Editing a minibinder against a DinB-like protein

The target was a DinB-like domain-containing protein from Chloroflexota.

Target sequence: MELRSFIEGCFEQHYNAMLRSVDGLSPSEMAWTPNDQCMSIAFLVWHYGRTLDRWLHTRVKGDAQVWESGDWAERMGRAPASPDDTGYNFNLDQLHAFQAPETGPLMEYVAEIRQESVAYFGSLSDADFENITLANPRGGAISLVVMCQQLIWEFNQHGGQIAYLRGEQRGIEDPGYSGGMLEALAEEASG

Starting binder: GRTKEELDELIARDFSIDTKLAKAFAKGKSEEEIARLLAELNAVNKEIFAIAKENGAVFGDYDWF

Folding the sequences together gives this model.
């Protein structure tokens, strides 16, 4: 398996699992938390999109985020926040103040940034993943493959949190508990 | 207050330096210019993280260092 194909497969697997984990949820289910010290599904989906947008558009490409160019803060009815608010470094008060956006606009936003990532990764050679360099926020520079390693880990961690939150509300037998993986595999086998 | 206003300024600087670095890498700018921008970014991020810690940050994903 080539390096690009492996990376693309990991990002695709997470995105599809996340879509299945949110499919059919009501607004109250999207916003639900088990207690006041937990993230919601809506927060984690928003964090996914914001994180991908910041890494891809700001740190790799050096251009405007989809969040900015699409006026997505306003479209989700959010008050002006810091220009690069992703949920990273939130304290408990900020987590409590997070208002779940409407699911439609939220999923449109994440689909747009996901599409941008598909286009970008699809334009690259395997060597580009090792040779493209970007800043490490913790100091120094990293290669694109190191960024991809971090994002694959982080997104799957949050994908697990999303699936678990769905399972707490709808039960372990709900198809979305596993991120819809069983249905995805059945569809691929029949296709 | 002071910490909110200071944090907003630091975040704006972080965004600006990140954008400059992305372009500097793409254009093959000198090692000296890249090193200067990286050092500036590191200093800004350290200050952002210090303020976040003082404010009781509980959410973060930096596990790959």
């Amino acid at each position: 398996m080539e390096l690009r194909s492996f990376i693309e497969g990991c990002f695709e697997q997470h995105y599809n699992a996340m879509l299945r984990s949110v499919d059919g949820l009501s607004p109250s289910e999207m916003a639900w938390t088990p207690n006041d010290q937990c993230m919601s599904i809506a927060f984690l989906v928003w964090h996914y999109g914001r994180t991908l947008d910041r890494w891809l558009h700001t740190r790799v490409k050096g251009d405007a985020q989809v969040w900015e160019s699409g006026d997505w803060a306003e479209r989700m009815g959010r008050a002006p926040a810091s220009p690069d608010d992703t949920g990273y470094n939130f304290n408990l008060d900020q987590l409590h103040a997070f208002q779940a956006p409407e699911t439609g606009p939220l999923m449109e936003y994440v689909a747009e940034i996901r599409q941008e990532s598909v286009a970008y990764f699809g334009s690259l050679s395997d060597a580009d993943f090792e040779n493209i360099t970007l800043a490490n926020p913790r100091g120094g520079a990293i290669s694109l493959v190191v960024m991809c390693q971090q994002l694959i880990w982080e997104f799957n961690q949050h994908g697990g949190q999303i699936a678990y939150l769905r399972g707490e509300q709808r039960g372990i037998e709900d198809p979305g508990y596993s991120g819809g993986m069983l249905e995805a595999l059945a569809e691929e086998a029949s296709g | 207050g002071r910490t909110k206003e200071e944090l907003d300024e630091l975040i704006a600087r972080d965004f600006s330096i990140d954008t400059k670095l992305a372009k500097a890498f793409a254009k093959g700018k000198s090692e000296e210019e890249i090193a200067r921008l990286l050092a500036e970014l590191n200093a800004v991020n350290k200050e952002i993280f210090a303020i976040a810690k003082e404010n009781g940050a509980v959410f973060g994903d930096y596990d790959w260092f």

All structures and binding effects described here were computed, not measured in a laboratory.

With F15→T, predicted binding went up. In the binder's first helix, F15 had rested against target T58 and D84. Threonine gave up T58 but added a hydrogen bond to D84, suggesting that a polar side chain suited this acidic neighbour better than a phenyl ring did. This mutant became the template for further edits.

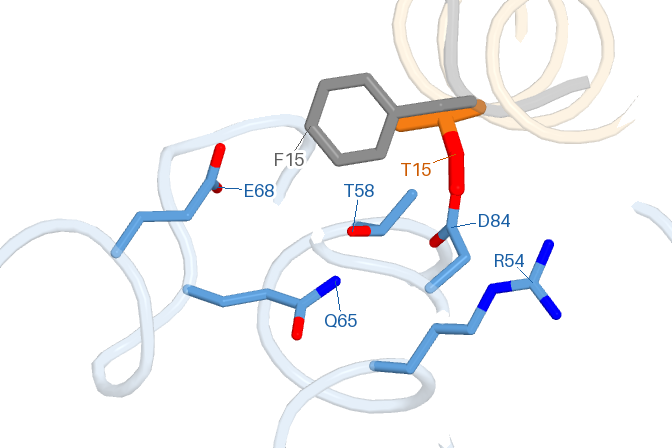
F15→T, with the old side chain in gray, the new one in orange, and target R54, T58, Q65, E68 and D84 in blue. The close-ups each come from a single predicted structure, whose polar contacts are dashed; the text goes by what most predictions agree on, which may be fewer bonds.

The mutant bearing T19→V + L38→H was predicted to engage the target far less tightly than the template. V19 touched target G62, as threonine had. In the second helix, H38 kept leucine's contacts with target A135 and G140, reached A141 and hydrogen-bonded to the G140 backbone. These contacts did not explain the loss, and neither edit could be blamed alone. Both were dropped.

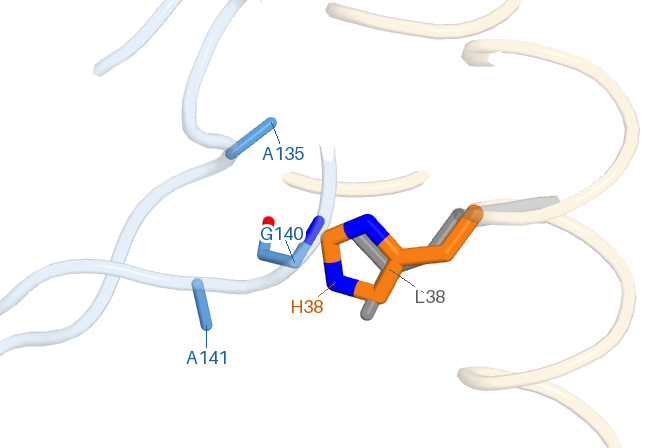
L38→H beside target A135, G140 and A141.

The F65→A change seemed to do nothing to modelled binding. The binder's terminal phenylalanine had lain against target Q149, whereas alanine found no lasting partner, so the ring probably contributed little. The template kept F65.

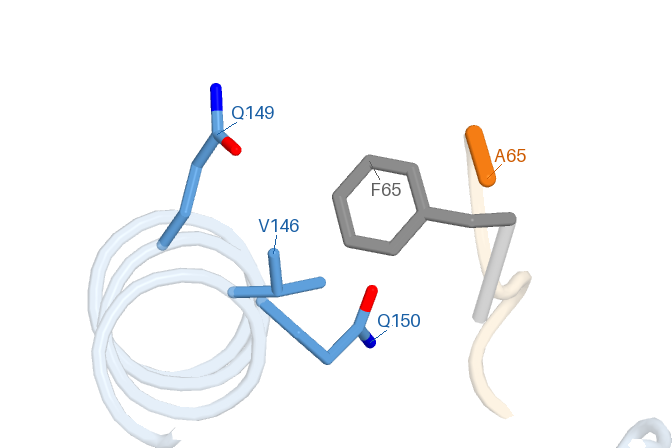
F65→A with target V146, Q149 and Q150.

In our calculations, D61→K was predicted to leave binding about unchanged. D61, in the binder's tail loop, had hydrogen-bonded to target H47 and H158 while sitting near the similarly charged E154. Lysine only grazed target R138, and binder D63 picked up contacts with target W153 and Q157, itself approaching E154. This rearrangement may have offset the lost bonds. The edit was not kept.

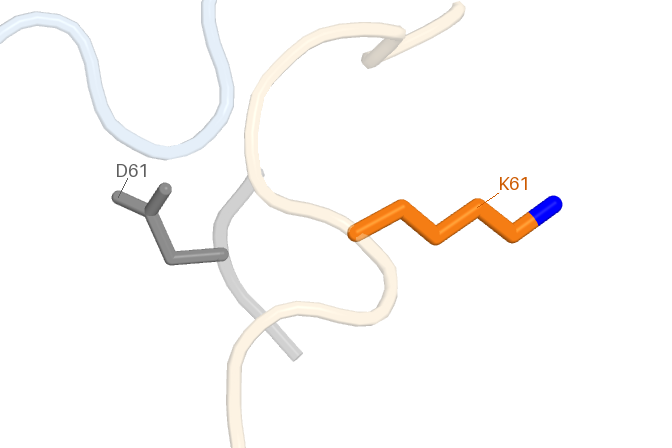
D61→K, with the old binder laid onto the new pose and no target residue near enough to draw.

The expectation for F25→H + A52→R was weaker binding. F25, in the first helix, had covered target T133, L134 and A141. Histidine hydrogen-bonded to T133 and touched I132, but left L134 and A141. R52, in the second helix, kept alanine's contact with target N89 and formed a salt bridge to D84, while binder T15 lost its bond to that aspartate. Reduced nonpolar packing or competition for D84 could have been responsible. The template stayed as it was.

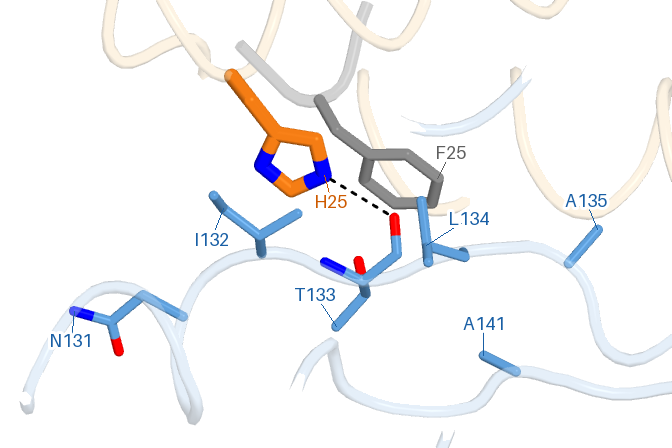
F25→H among target I132, T133, L134 and A141.

The takeaway for T15→H + F59→Y was that predicted binding held steady. H15 traded the bond to target D84 for contacts with T58 and P83. In the tail, F59 had occupied a pocket formed by target M39, F43, L44, H47, G87 and H158. Tyrosine stayed there, losing L44 and G87, reaching L95 and hydrogen-bonding to H158. Either both edits were tolerated or their effects cancelled, and neither was adopted.

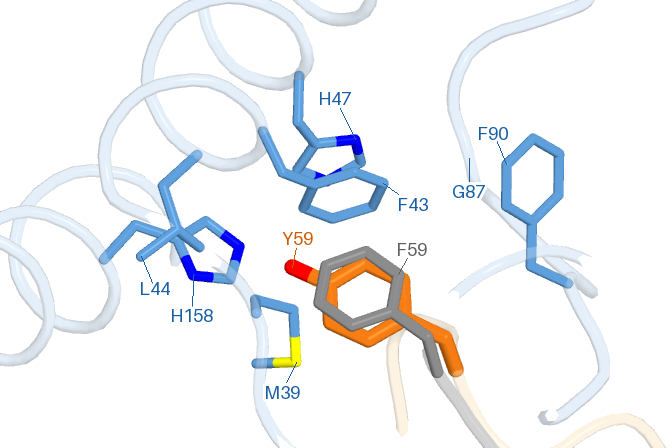
F59→Y with target M39, F43, L44, H47 and H158.

With V58→L + G60→Q, computed binding went down. L58 preserved the backbone pairing with target F90 but leaned on L92 instead of N91. Q60 settled against target Y88, which glycine had hardly reached. Between them, binder F59 lost its backbone bond to target N89, so the larger neighbours may have distorted this stretch of the tail. Both edits were discarded.

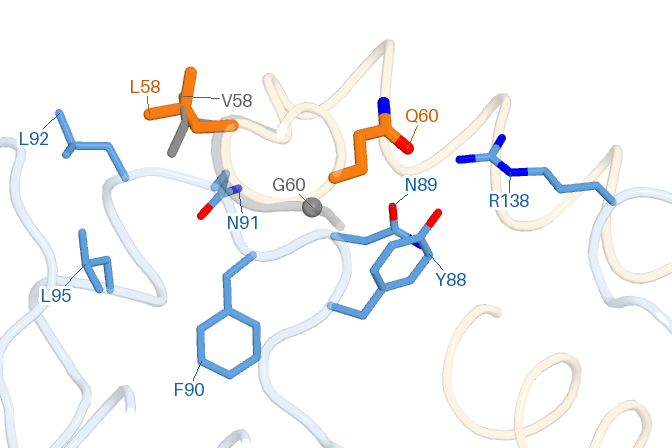
V58→L + G60→Q alongside target Y88, N89, F90, N91 and L92.

The mutant bearing L41→H + N45→V was modelled as engaging the target more tightly than the template. In the second helix, L41 had only brushed target A135, whereas histidine lay against A135 and G139 and hydrogen-bonded to the N136 backbone. V45 exchanged asparagine's bond to the target P137 backbone for packing against R138. Binder N42 and T15 gained hydrogen bonds to target G140 and R54 respectively, while binder D14 lost its salt bridge to R54. A closer fit along the target's 135–140 stretch was a plausible cause, though neither edit was tested alone. This mutant, which still carried T15, became the template.

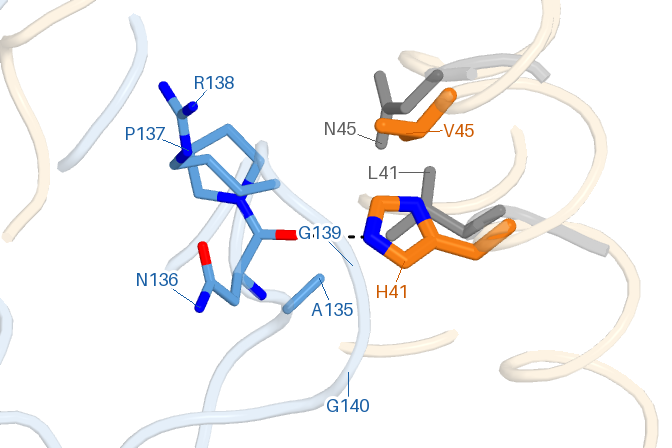
L41→H + N45→V with target A135 through G140.

The K23→R change appeared to make no difference to predicted binding. Lysine, in the first helix, had scarcely met target G62, while arginine rested on it and hydrogen-bonded to its backbone. Such a bond may gain little over bonding to water. K23 was retained.

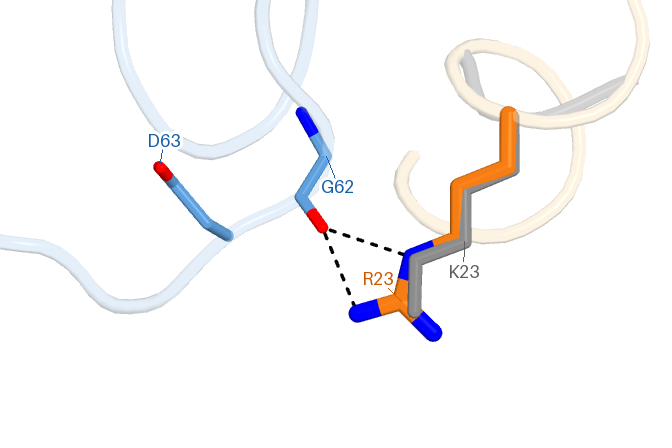
K23→R near target G62 and D63.

Our calculations predicted that F49→Q + W64→M would leave binding much the same. F49, in the second helix, had packed against target Y88 and R138, while glutamine only skimmed Y88 and N89. In the tail, M64 kept tryptophan's contacts with target W55, P137, R138 and Q150 and added Y88. A flexible nonpolar side chain apparently could stand in for tryptophan, perhaps also making up for the missing F49 ring. The pair was not carried forward.

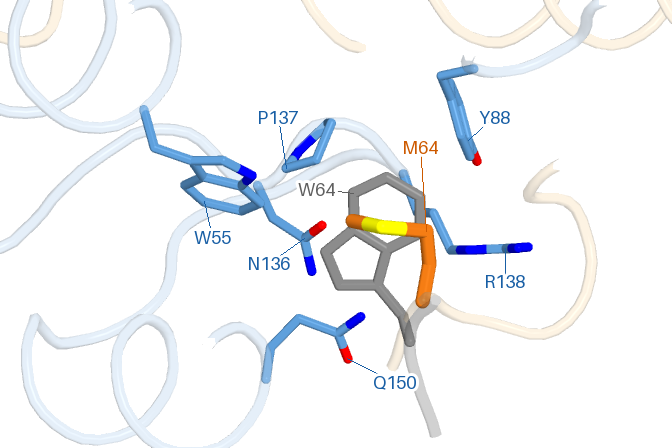
W64→M among target W55, Y88, P137, R138 and Q150.

The computed estimate for I48→A was essentially unchanged binding. Isoleucine, in the second helix, had been only marginally in touch with target N89, so alanine had little to lose. Binder T15 also lost its bond to target R54 without evident cost. The template kept I48.

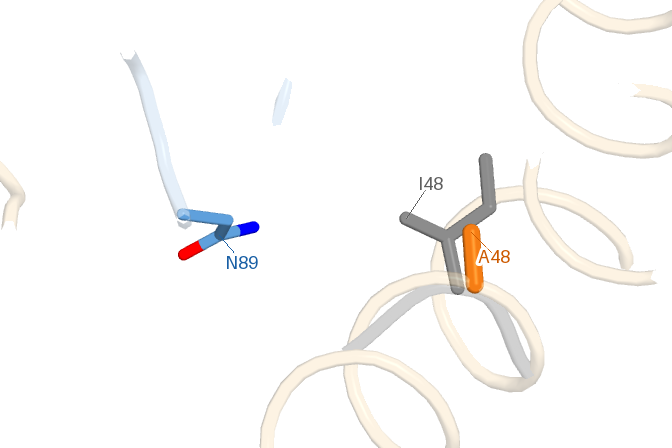
I48→A beside target N89.

For K23→R + F65→A, the upshot was that modelled binding held steady. R23 again bonded to the backbone of target G62, and A65 gave up the ring's contacts with target Q149 and W153. Edits that had been neutral separately were also neutral together, and they were set aside.

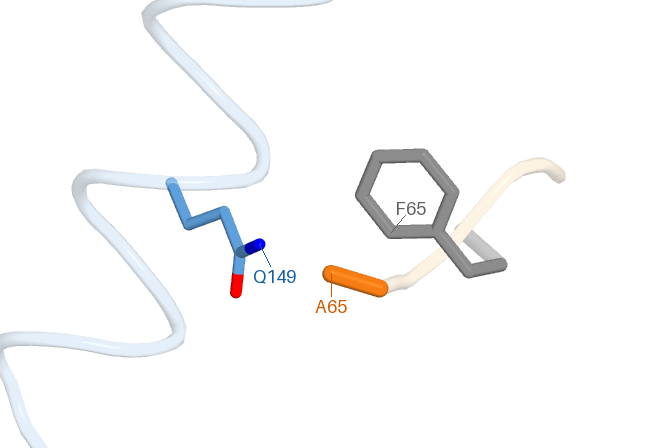
F65→A near target Q149, with the old binder laid onto the new pose.

With D63→G + F65→A, predicted binding stayed put. Binder D63 had made only glancing contact with target Q150 and W153, and glycine still grazed W153. A65 again had no stable partner. Neither original side chain seemed to matter much, and the template was unchanged.

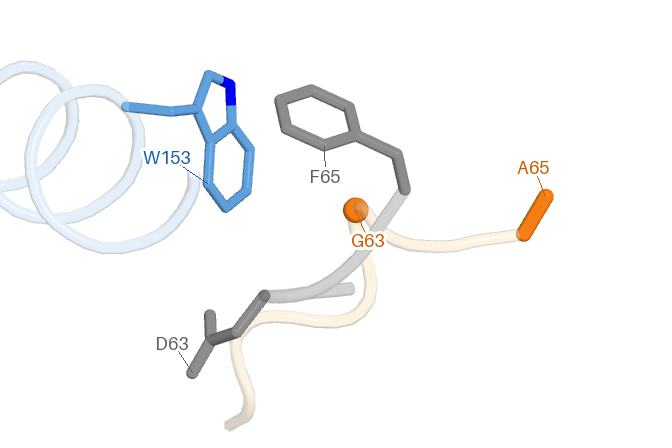
D63→G + F65→A near target W153, with the old binder superimposed on the new pose.

The mutant bearing H41→L + F59→Q was expected to hold the target far less tightly than the template. Restoring leucine removed the bond to target N136 and the packing against G139, and binder N42 and V45 lost their contacts with target G140 and R138. Q59 kept the backbone bonds to target N89 and F90, but within the pocket it touched only F43. Both an underfilled pocket and a loosened second helix could have contributed, in unknown shares. The edits were rejected.

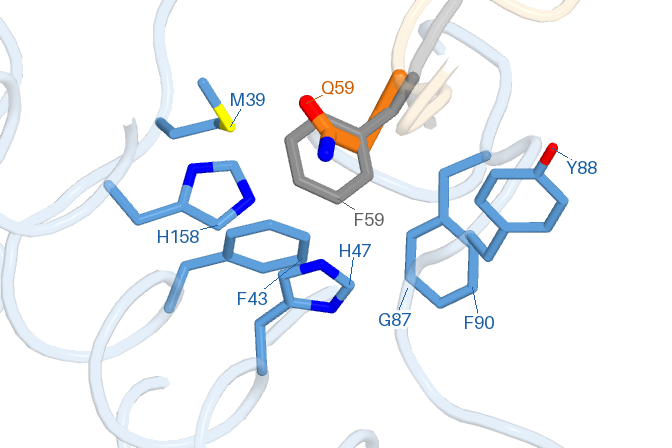
F59→Q with target M39, F43, H47, F90 and H158.

The A52→T change seemed to have no real effect on computed binding. Threonine sat against target N89 just as alanine had, and its hydroxyl found no bonding partner on the target. Binder T15 lost its bond to target R54, and binder D18 its packing against target R59, with no apparent penalty. A52 was retained.

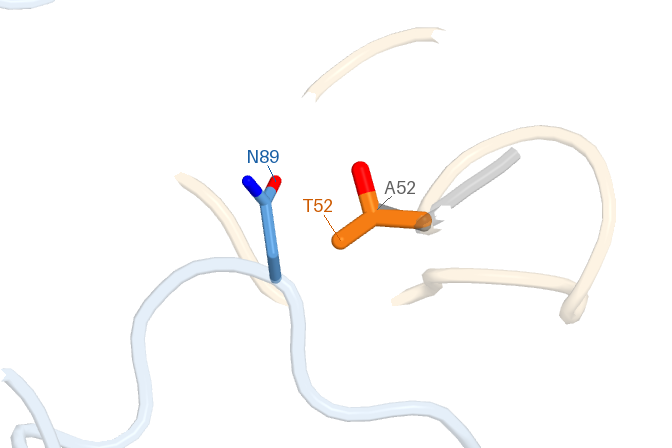
A52→T beside target N89.

The best design overall carried F15→T + L41→H + N45→V. It was predicted to bind better than the starting binder, and its interface was modelled with confidence.

Final binder: GRTKEELDELIARDTSIDTKLAKAFAKGKSEEEIARLLAEHNAVVKEIFAIAKENGAVFGDYDWF

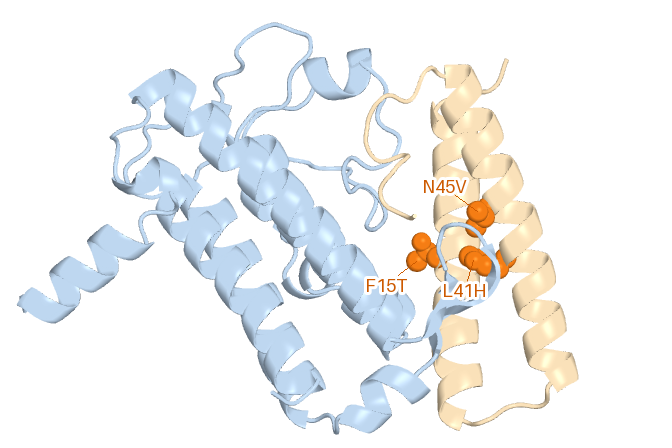
The whole final complex, with the target in pale blue, the binder in pale orange, and the side chains that differ from the start as orange spheres.

The predictions favored threonine over phenylalanine at binder position 15, beside target D84, although histidine was tolerated there in a paired edit. They also favored H41 together with V45, providing a backbone hydrogen bond and packing along target residues 135–140. In the tail, they were consistent with a need for an aromatic ring at 59, filling the pocket around target F43 and H47, and for backbone pairing with target N89 and F90. Binder position 64 accommodated tryptophan or, in a paired edit, methionine against target W55 and P137. Binder positions 23, 48, 61, 63 and 65 appeared indifferent to the replacements tried.

The predictions argued most strongly against T19→V + L38→H and H41→L + F59→Q, and also against F25→H + A52→R and enlarging both neighbours of F59. Each of those losses belonged to a pair of edits, and an added hydrogen bond or salt bridge was no guarantee of better predicted binding.